# Designing a minibinder for a GIY-YIG domain protein

The target is a GIY-YIG domain-containing protein from Vibrionaceae.

Target sequence: MLDKTANQCDWFVYLIRTKDAALYCGVTTDVDRRFNEHQENGTKTAKYLRGKQPLILAWYKRVGDKRLAMRLEYRIKRLKKTQKERLCCDEKYWLVFLSTTD

Starting binder sequence: QELEMNEEELEELMRELAKEFGIDFEFLLNFYRRMKKAGIPASQTAQTFLNHVRLRAKKNPSKFRRFLRRLLRRLRRRRQ

Structure prediction before any mutation:
Amino acid sequence: MLDKTANQCDWFVYLIRTKDAALYCGVTTDVDRRFNEHQENGTKTAKYLRGKQPLILAWYKRVGDKRLAMRLEYRIKRLKKTQKERLCCDEKYWLVFLSTTD
Amino acid sequence: QELEMNEEELEELMRELAKEFGIDFEFLLNFYRRMKKAGIPASQTAQTFLNHVRLRAKKNPSKFRRFLRRLLRRLRRRRQ
């Protein structure tokens, strides 16, 4: 139906790279706003990211559904670093990962 | 699907991104050095920079798409 006007409640999962090369996973409805909040190193910055600026947005995907985004966040946070790195550069790996998440 | 890029190509990309999109070259260089020290392959660092610029270029997404098309054409040519 109205694909362009149906972006309310669209959810994204993302990975942010810290200055120490770590990967932080979060979810949001607005990736640009949330990244800016993290980069500002202020009260809206996630505690794990405070003091780790400069940050860079390494990866993000639209997933639409909040529940799915939250489950993806939970699963991605528990991945080993090498697996998070693979999400960033291997579309097939992401698609399989997504398809196996309830 | 995934970018294939060596260190020399990544350095070229960094200069292009700084020039085309106004990103501080020292910012990119500092990240590159940290990623390299951490063992991150050049291709993956390049993908990270491109993803970041794509988000930052959302007011002019056609500029990013044209840039990406040129980059991919150049990389494909070099691999033939």
């Amino acid at each position: 139906m109205l694909d362009k006007t149906a972006n309310q409640c669209d959810w994204f999962v993302y990975l942010i790279r810290t200055k120490d090369a770590a990967l932080y996973c979060g979810v949001t409805t607005d990736v640009d706003r949330r990244f800016n909040e993290h980069q500002e190193n202020g009260t809206k910055t996630a505690k794990y990211l405070r003091g780790k600026q400069p940050l860079i947005l390494a990866w993000y995907k639209r997933v639409g559904d909040k529940r799915l985004a939250m489950r993806l966040e939970y699963r991605i946070k528990r991945l080993k670093k090498t697996q998070k790195e693979r999400l960033c550069c291997d579309e097939k790996y992401w698609l399989v990962f997504l398809s196996t998440t309830d | 699907q995934e970018l294939e890029m060596n260190e020399e190509e990544l350095e070229e990309l960094m200069r292009e991104l700084a020039k085309e999109f106004g990103i501080d070259f020292e910012f990119l260089l500092n990240f590159y050095r940290r990623m390299k020290k951490a063992g991150i392959p050049a291709s993956q660092t390049a993908q990270t920079f491109l993803n970041h610029v794509r988000l930052r270029a959302k007011k002019n997404p056609s500029k990013f798409r044209r840039f990406l098309r040129r980059l991919l054409r150049r990389l494909r040519r070099r691999r033939q």

Every structure and binding outcome here is computed, not measured.

1. Does changing the binder's leucine 55 to phenylalanine and lysine 58 to arginine make it better, worse or equivalent? It is predicted to bind better, and becomes the baseline. On the binder's third helix, Phe55 keeps leucine's contacts with target Val31, Asp32 and Leu57, and adds Tyr60. In the loop beyond, Arg58 preserves the salt bridge to target Asp32, though binder Arg56 loses its own. The larger ring may fill the site more fully, but neither change can be credited alone.

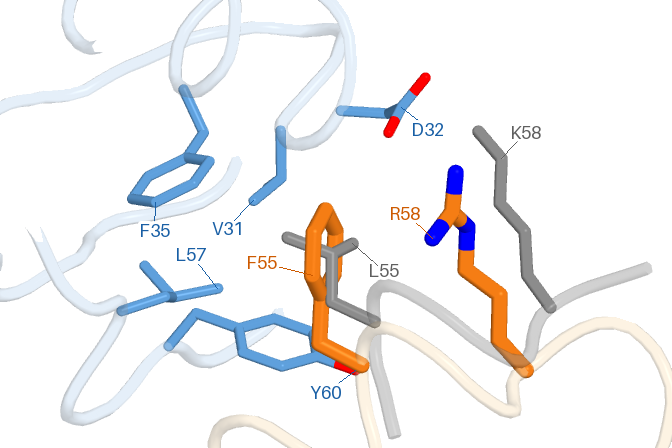
Leucine 55 to phenylalanine and lysine 58 to arginine, with old side chains gray, new ones orange, and target Val31, Asp32, Phe35, Leu57 and Tyr60 blue. These views use one predicted model apiece and draw its polar contacts as dashes; the text goes by what most predictions agree on, which may be fewer bonds.

2. Would you agree that changing phenylalanine 31 to tyrosine improves on the baseline? The prediction disagrees: it binds worse. From the second helix, the binder's Phe31 lies against target Arg17, Thr18, Pro54, Leu55 and Ile56, while tyrosine retains only Arg17 and Ile56. The added hydroxyl probably fits poorly in this snug, largely nonpolar patch.

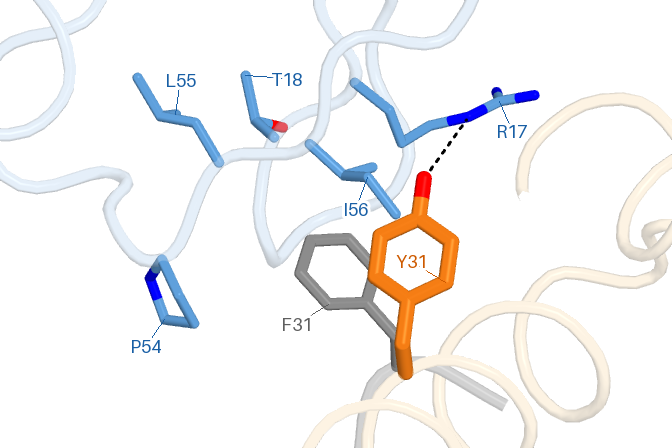
Phenylalanine 31 to tyrosine, beside target Arg17, Thr18, Pro54, Leu55 and Ile56.

3. Suppose we change phenylalanine 31 to valine, arginine 34 to glutamine and threonine 48 to alanine: what happens? Binding is expected to weaken. Val31 reaches only target Ile56, and Ala48, on the third helix, merely grazes the Ile56 and Ala58 that threonine rested against. Gln34 meets target Lys19 much as arginine does. The two smaller side chains likely leave gaps.

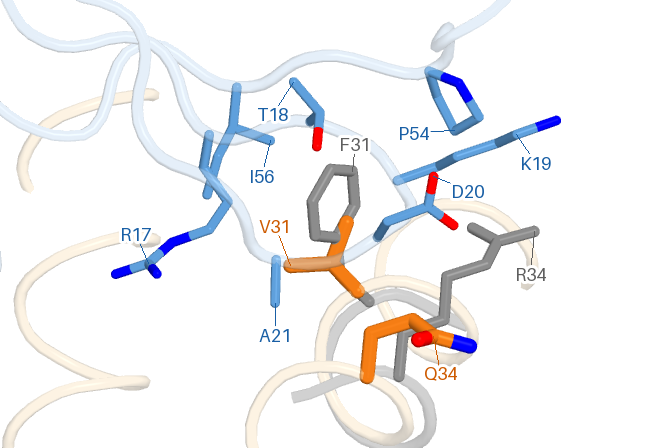
Phenylalanine 31 to valine and arginine 34 to glutamine, near target Arg17, Lys19, Pro54 and Ile56.

4. How does the binder fare with phenylalanine 27 to tryptophan, glutamine 47 to asparagine and phenylalanine 55 to asparagine? Far worse, by prediction. In the baseline, Phe27 touches target Pro54 and Ile56, Gln47 touches Cys89, and Phe55 covers the patch around Val31 and Leu57. The variant has no reliable modelled placement on the target, so contacts cannot tell us which change is responsible.

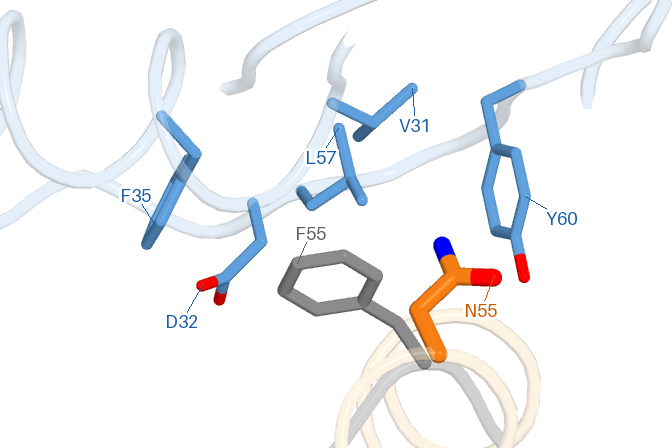
Phenylalanine 55 to asparagine, overlaid on the earlier design's pose, near target Val31, Asp32, Leu57 and Tyr60.

5. Is it fair to claim that asparagine 51 to glycine gives a better binder? No, predicted binding is about equal, and the baseline stays. The binder's Asn51, on the third helix, hydrogen bonds to the backbone of target Ala58 and Cys88, whereas glycine only skims Leu57 and Ala58. Those bonds may add little over bonds to water, or new contacts elsewhere, such as binder Ile40 with target Ala21, may compensate.

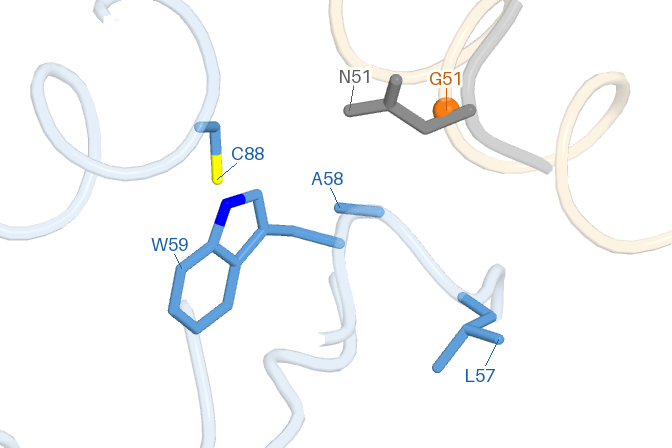
Asparagine 51 to glycine, beside target Leu57, Ala58, Trp59 and Cys88.

6. What if we introduce phenylalanine 31 to valine, arginine 34 to histidine and arginine 58 to methionine? Binding would probably weaken a great deal. Val31 again holds only target Ile56, and uncharged Met58 loses the salt bridge to Asp32 without finding another steady partner. His34 gains a hydrogen bond to the backbone of target Lys19, and binder Arg56 regains Asp32, but these apparently cannot cover the losses.

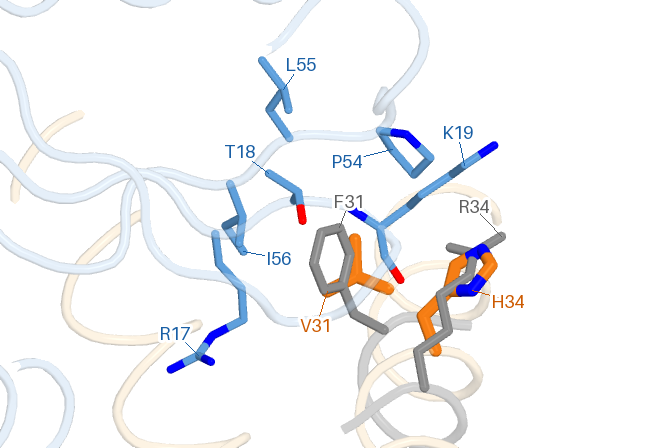
Phenylalanine 31 to valine and arginine 34 to histidine, near target Arg17, Lys19, Pro54 and Ile56.

7. Is a design with phenylalanine 27 to lysine and phenylalanine 31 to valine better, worse or equivalent? It is predicted to be far worse, and how it would sit on the target is uncertain. In the baseline, both rings press on target Pro54 and Ile56. Removing them together plausibly strips the second helix of its main nonpolar grip.

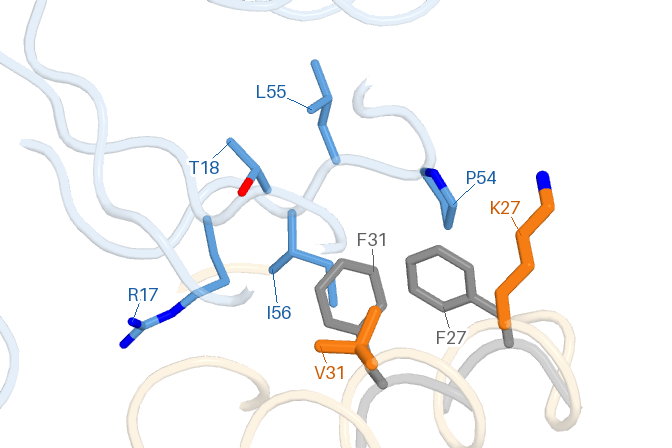
Phenylalanine 27 to lysine and phenylalanine 31 to valine, near target Arg17, Pro54, Leu55 and Ile56.

8. Would phenylalanine 27 to lysine, asparagine 51 to glutamine and arginine 58 to glutamate beat the baseline? No, computed binding is far worse, with no dependable pose to inspect. The original residues touch target Pro54 and Ile56, the Ala58 and Cys88 backbone, and Asp32, respectively. Putting a negative charge where a salt bridge to Asp32 stood is a reasonable suspect, though unproven.

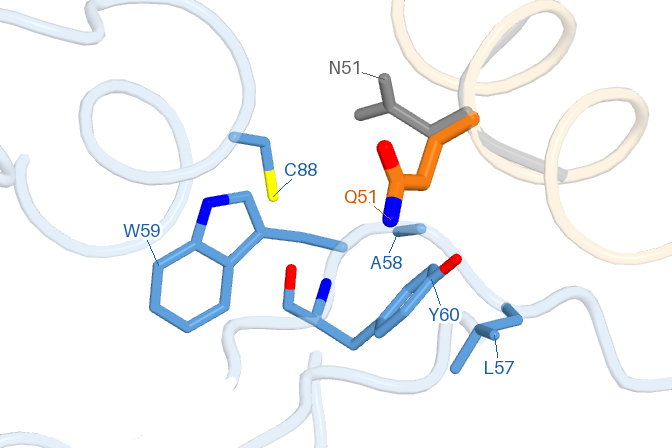
Asparagine 51 to glutamine, overlaid on the earlier design's pose, near target Leu57, Ala58, Tyr60 and Cys88.

9. Suppose arginine 34 to alanine is the only change: what happens to binding? It is predicted to improve greatly, and this design becomes the baseline. Arginine, on the second helix, lies against target Lys19, bringing positive charges together. Alanine only brushes Lys19, Asp20 and Ala21, while binder Phe31 now reaches Lys19 too. Relief from crowding and charge repulsion may let the helix settle against this target loop.

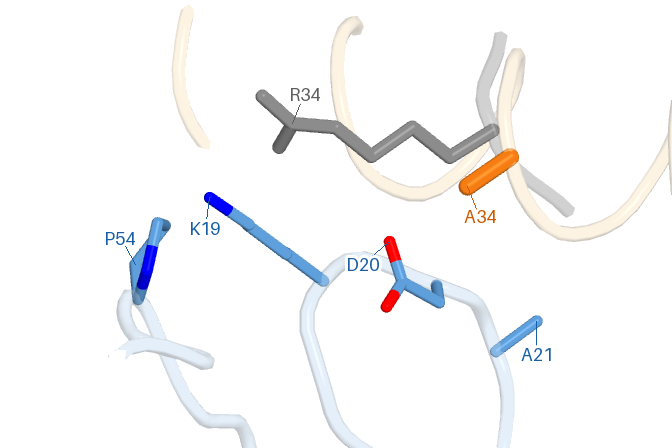
Arginine 34 to alanine, beside target Lys19, Asp20, Ala21 and Pro54.

10. How does alanine 34 to glycine compare: better, worse or the same? Worse, according to the prediction. Glycine stays faintly in touch with target Lys19 and Ala21 but loses Asp20, while binder Thr48 gains a hydrogen bond to target Arg17. These small shifts explain little. Glycine's flexibility may destabilize a helix that alanine supports well.

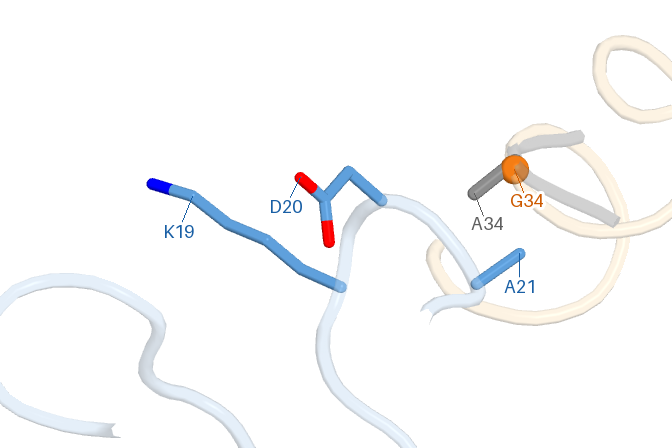
Alanine 34 to glycine, beside target Lys19, Asp20 and Ala21.

11. Do glutamine 47 to lysine, histidine 52 to aspartate and phenylalanine 55 to methionine make a stronger binder? No, it is expected to bind far worse. Lys47 and Met55 keep their predecessors' partners. His52, on the third helix, nestles against target Phe35, Ile56 and Leu57 and hydrogen bonds to the Leu57 backbone, but aspartate keeps only the Ile56 contact. A short, charged group in this nonpolar spot is the likeliest cause.

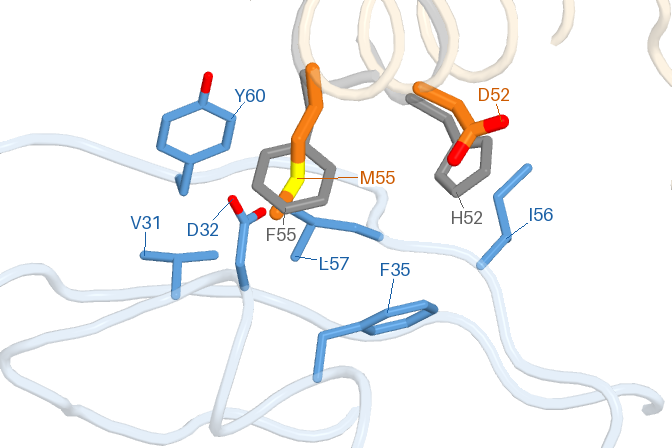
Histidine 52 to aspartate and phenylalanine 55 to methionine, near target Val31, Phe35, Ile56, Leu57 and Tyr60.

12. What would phenylalanine 55 to valine do? Probably very little: predicted binding is about the same, so Phe55 stays. Valine still meets target Val31, Asp32, Leu57 and Tyr60, while binder Arg54 and Arg56 regain polar contacts with Tyr60 and Asp32. The site does not seem to require a ring, which cautions against crediting the first design's gain to size alone.

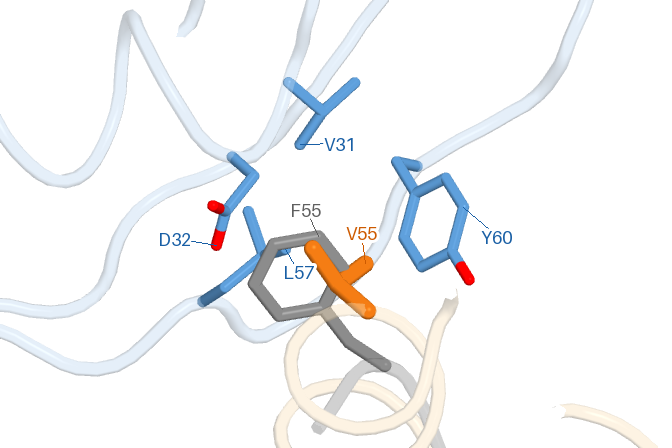
Phenylalanine 55 to valine, beside target Val31, Asp32, Leu57 and Tyr60.

13. Taken together, are phenylalanine 27 to lysine, alanine 38 to glutamate and glutamine 44 to valine better, worse or equivalent? Better, by prediction, and all three enter the baseline. Lys27 trades the ring's packing on target Pro54 and Ile56 for glancing contact. Glu38, at the end of the second helix, sits loosely near target Lys81, where negative charge may help. Val44, early in the third helix, leans on target Glu85, whereas glutamine touched Cys89. No change is isolated, but Lys27, present in two much weaker designs, is evidently tolerable here.

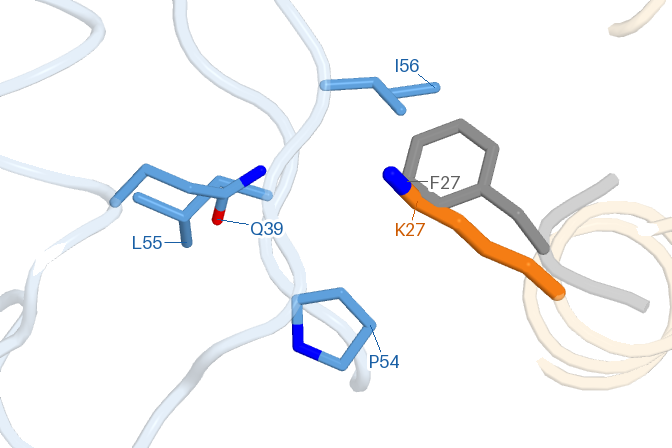
Phenylalanine 27 to lysine, beside target Gln39, Pro54, Leu55 and Ile56.

14. Would you agree that glutamine 1 to histidine with phenylalanine 49 to tryptophan binds better? The prediction says it binds far worse. At the binder's N-terminus, histidine loses glutamine's hydrogen bond to target Asp90. Trp49 touches target Ile56 just as phenylalanine does, and binder Val44 slips off target Glu85. The bulkier ring might disturb the binder's own packing, but the contacts do not clearly account for so large a drop.

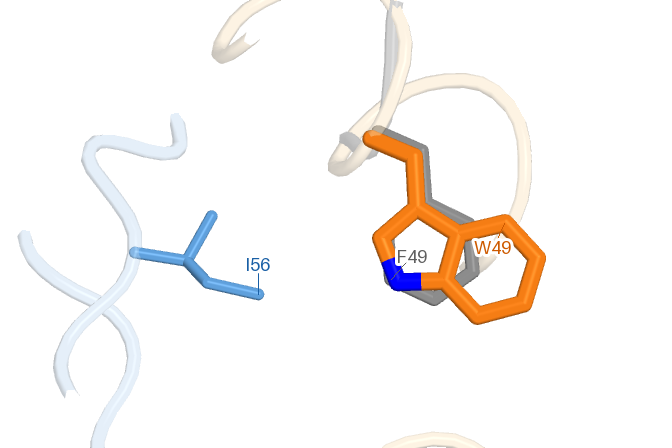
Phenylalanine 49 to tryptophan, beside target Ile56.

15. Suppose we make glutamine 1 to lysine, lysine 27 to tryptophan and glutamate 38 to aspartate: what follows? Binding would probably be much weaker. Trp27 restores packing against target Pro54 and Ile56, and Asp38 forms a salt bridge with Lys81. Against that, Lys1 loses the bond to target Asp90, and binder Phe31 leaves target Lys19. Tryptophan may crowd its neighbor Phe31, but the cause is unresolved.

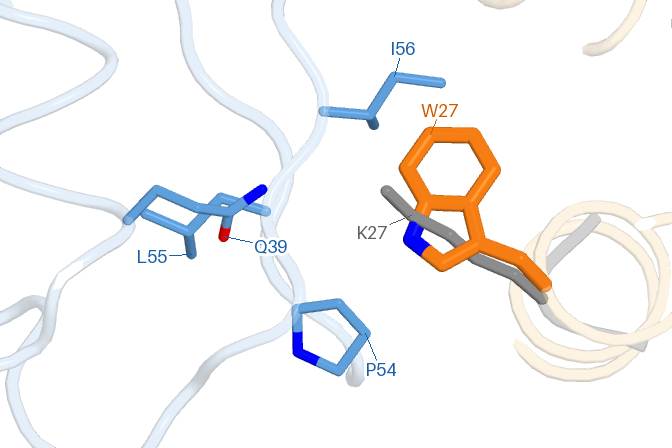
Lysine 27 to tryptophan, beside target Gln39, Pro54, Leu55 and Ile56.

16. Where do phenylalanine 31 to methionine, asparagine 51 to aspartate and arginine 58 to glutamate leave the binder? Far worse off, in the prediction. Met31 picks up target Thr18 but gives up Lys19, Pro54 and Leu55. Asp51 loses the backbone bonds to target Ala58 and Cys88, and Glu58 puts a like charge beside Asp32. Poorer packing and repulsion probably both contribute.

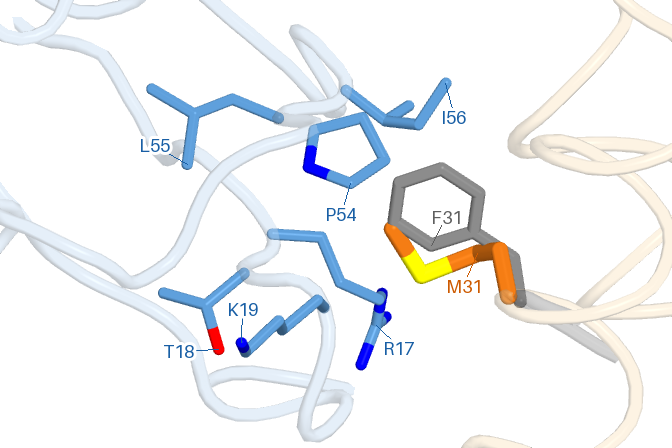
Phenylalanine 31 to methionine, near target Arg17, Thr18, Lys19, Pro54, Leu55 and Ile56.

17. Is glutamate 2 to glutamine an improvement? No, predicted binding is about equal, and the change is not kept. The binder's Glu2, in its N-terminal loop, hardly reaches target Glu91, and glutamine has no lasting partner. Removing a charge so peripheral seems to matter little.

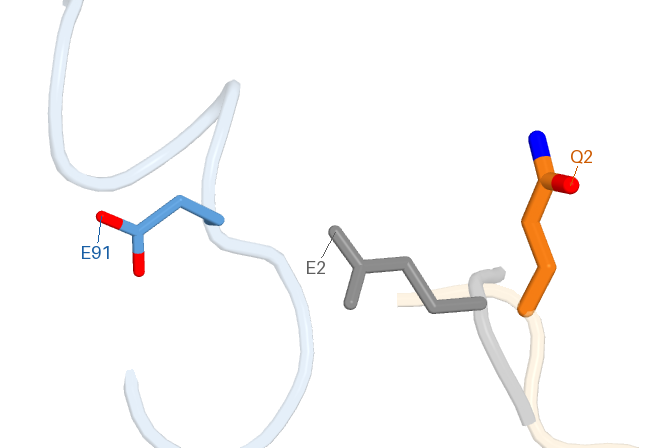
Glutamate 2 to glutamine, near target Glu91.

18. What happens with glutamate 38 to aspartate, phenylalanine 55 to histidine and arginine 56 to lysine? Little change is expected, and the baseline stands. Asp38 forms a salt bridge with target Lys81, and His55 keeps phenylalanine's partners while hydrogen bonding to Asp32 and Tyr60. Lys56 drops the salt bridge that arginine makes to Asp32 in this baseline, and binder Thr48 loses target Ile56 and Ala58. Gains and losses may cancel.

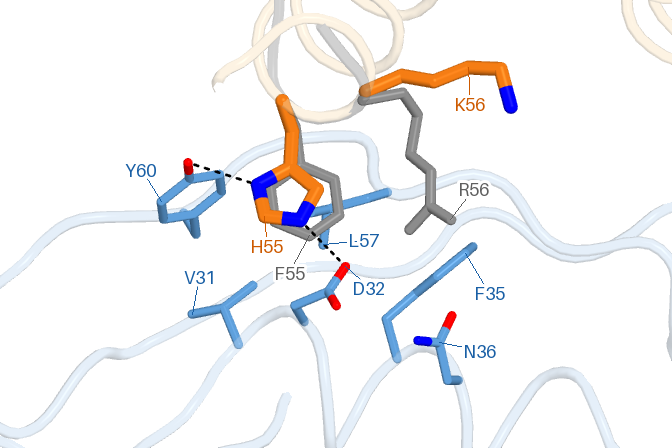
Phenylalanine 55 to histidine and arginine 56 to lysine, near target Val31, Asp32, Asn36, Leu57 and Tyr60.

19. Is isoleucine 40 to tyrosine better, worse or equivalent? It is predicted to be worse. From the loop between the second and third helices, tyrosine keeps isoleucine's contact with target Glu85 and adds a hydrogen bond to it. However, binder Val44 loses Glu85, and Thr48 loses target Ile56 and Ala58. The larger side chain may nudge the third helix away.

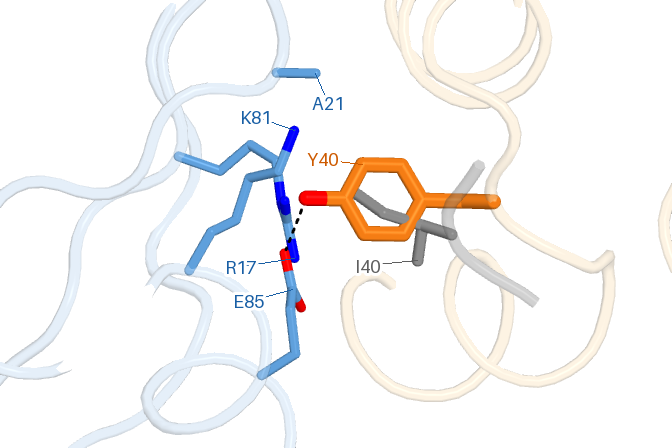
Isoleucine 40 to tyrosine, near target Arg17, Ala21, Lys81 and Glu85.

The best design overall is design 13, which has a confidently modelled interface and is predicted to bind far better than the start. It carries Lys27, Ala34, Glu38, Val44, Phe55 and Arg58.

Final binder sequence: QELEMNEEELEELMRELAKEFGIDFEKLLNFYRAMKKEGIPASVTAQTFLNHVRFRARKNPSKFRRFLRRLLRRLRRRRQ

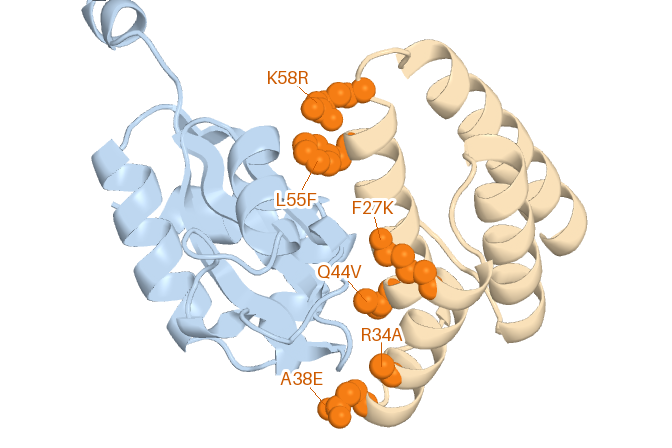
The whole final complex, with the target pale blue, the binder pale orange, and side chains that differ from the start as orange spheres.

What does this target want from a binder? The predictions favor close packing around target Pro54 to Ala58, supplied by binder Phe31, Thr48, Phe49 and His52, with His52 also bonding to the target's backbone. Phenylalanine looks best at 31, where even tyrosine is worse. Evidence for the other three comes from combined changes, but argues against alanine at 48, tryptophan at 49 and aspartate at 52.

The clearest predicted gain is alanine at binder position 34, facing target Lys19: small and helix-friendly, in preference to arginine or glycine. Near target Asp32, the predictions favor a positive residue at 58 and disfavor glutamate. Position 55 should cover target Val31, Leu57 and Tyr60, which phenylalanine, valine and, in combination, histidine all manage.

Around the edges, Glu2 and Asn51 appear replaceable, at least by glutamine and glycine respectively. Gln1 may be worth keeping for its bond to target Asp90, since both designs without it fare poorly. Finally, the predictions discourage extra bulk, such as tyrosine at 40 or possibly tryptophan at 27, even where it adds a contact.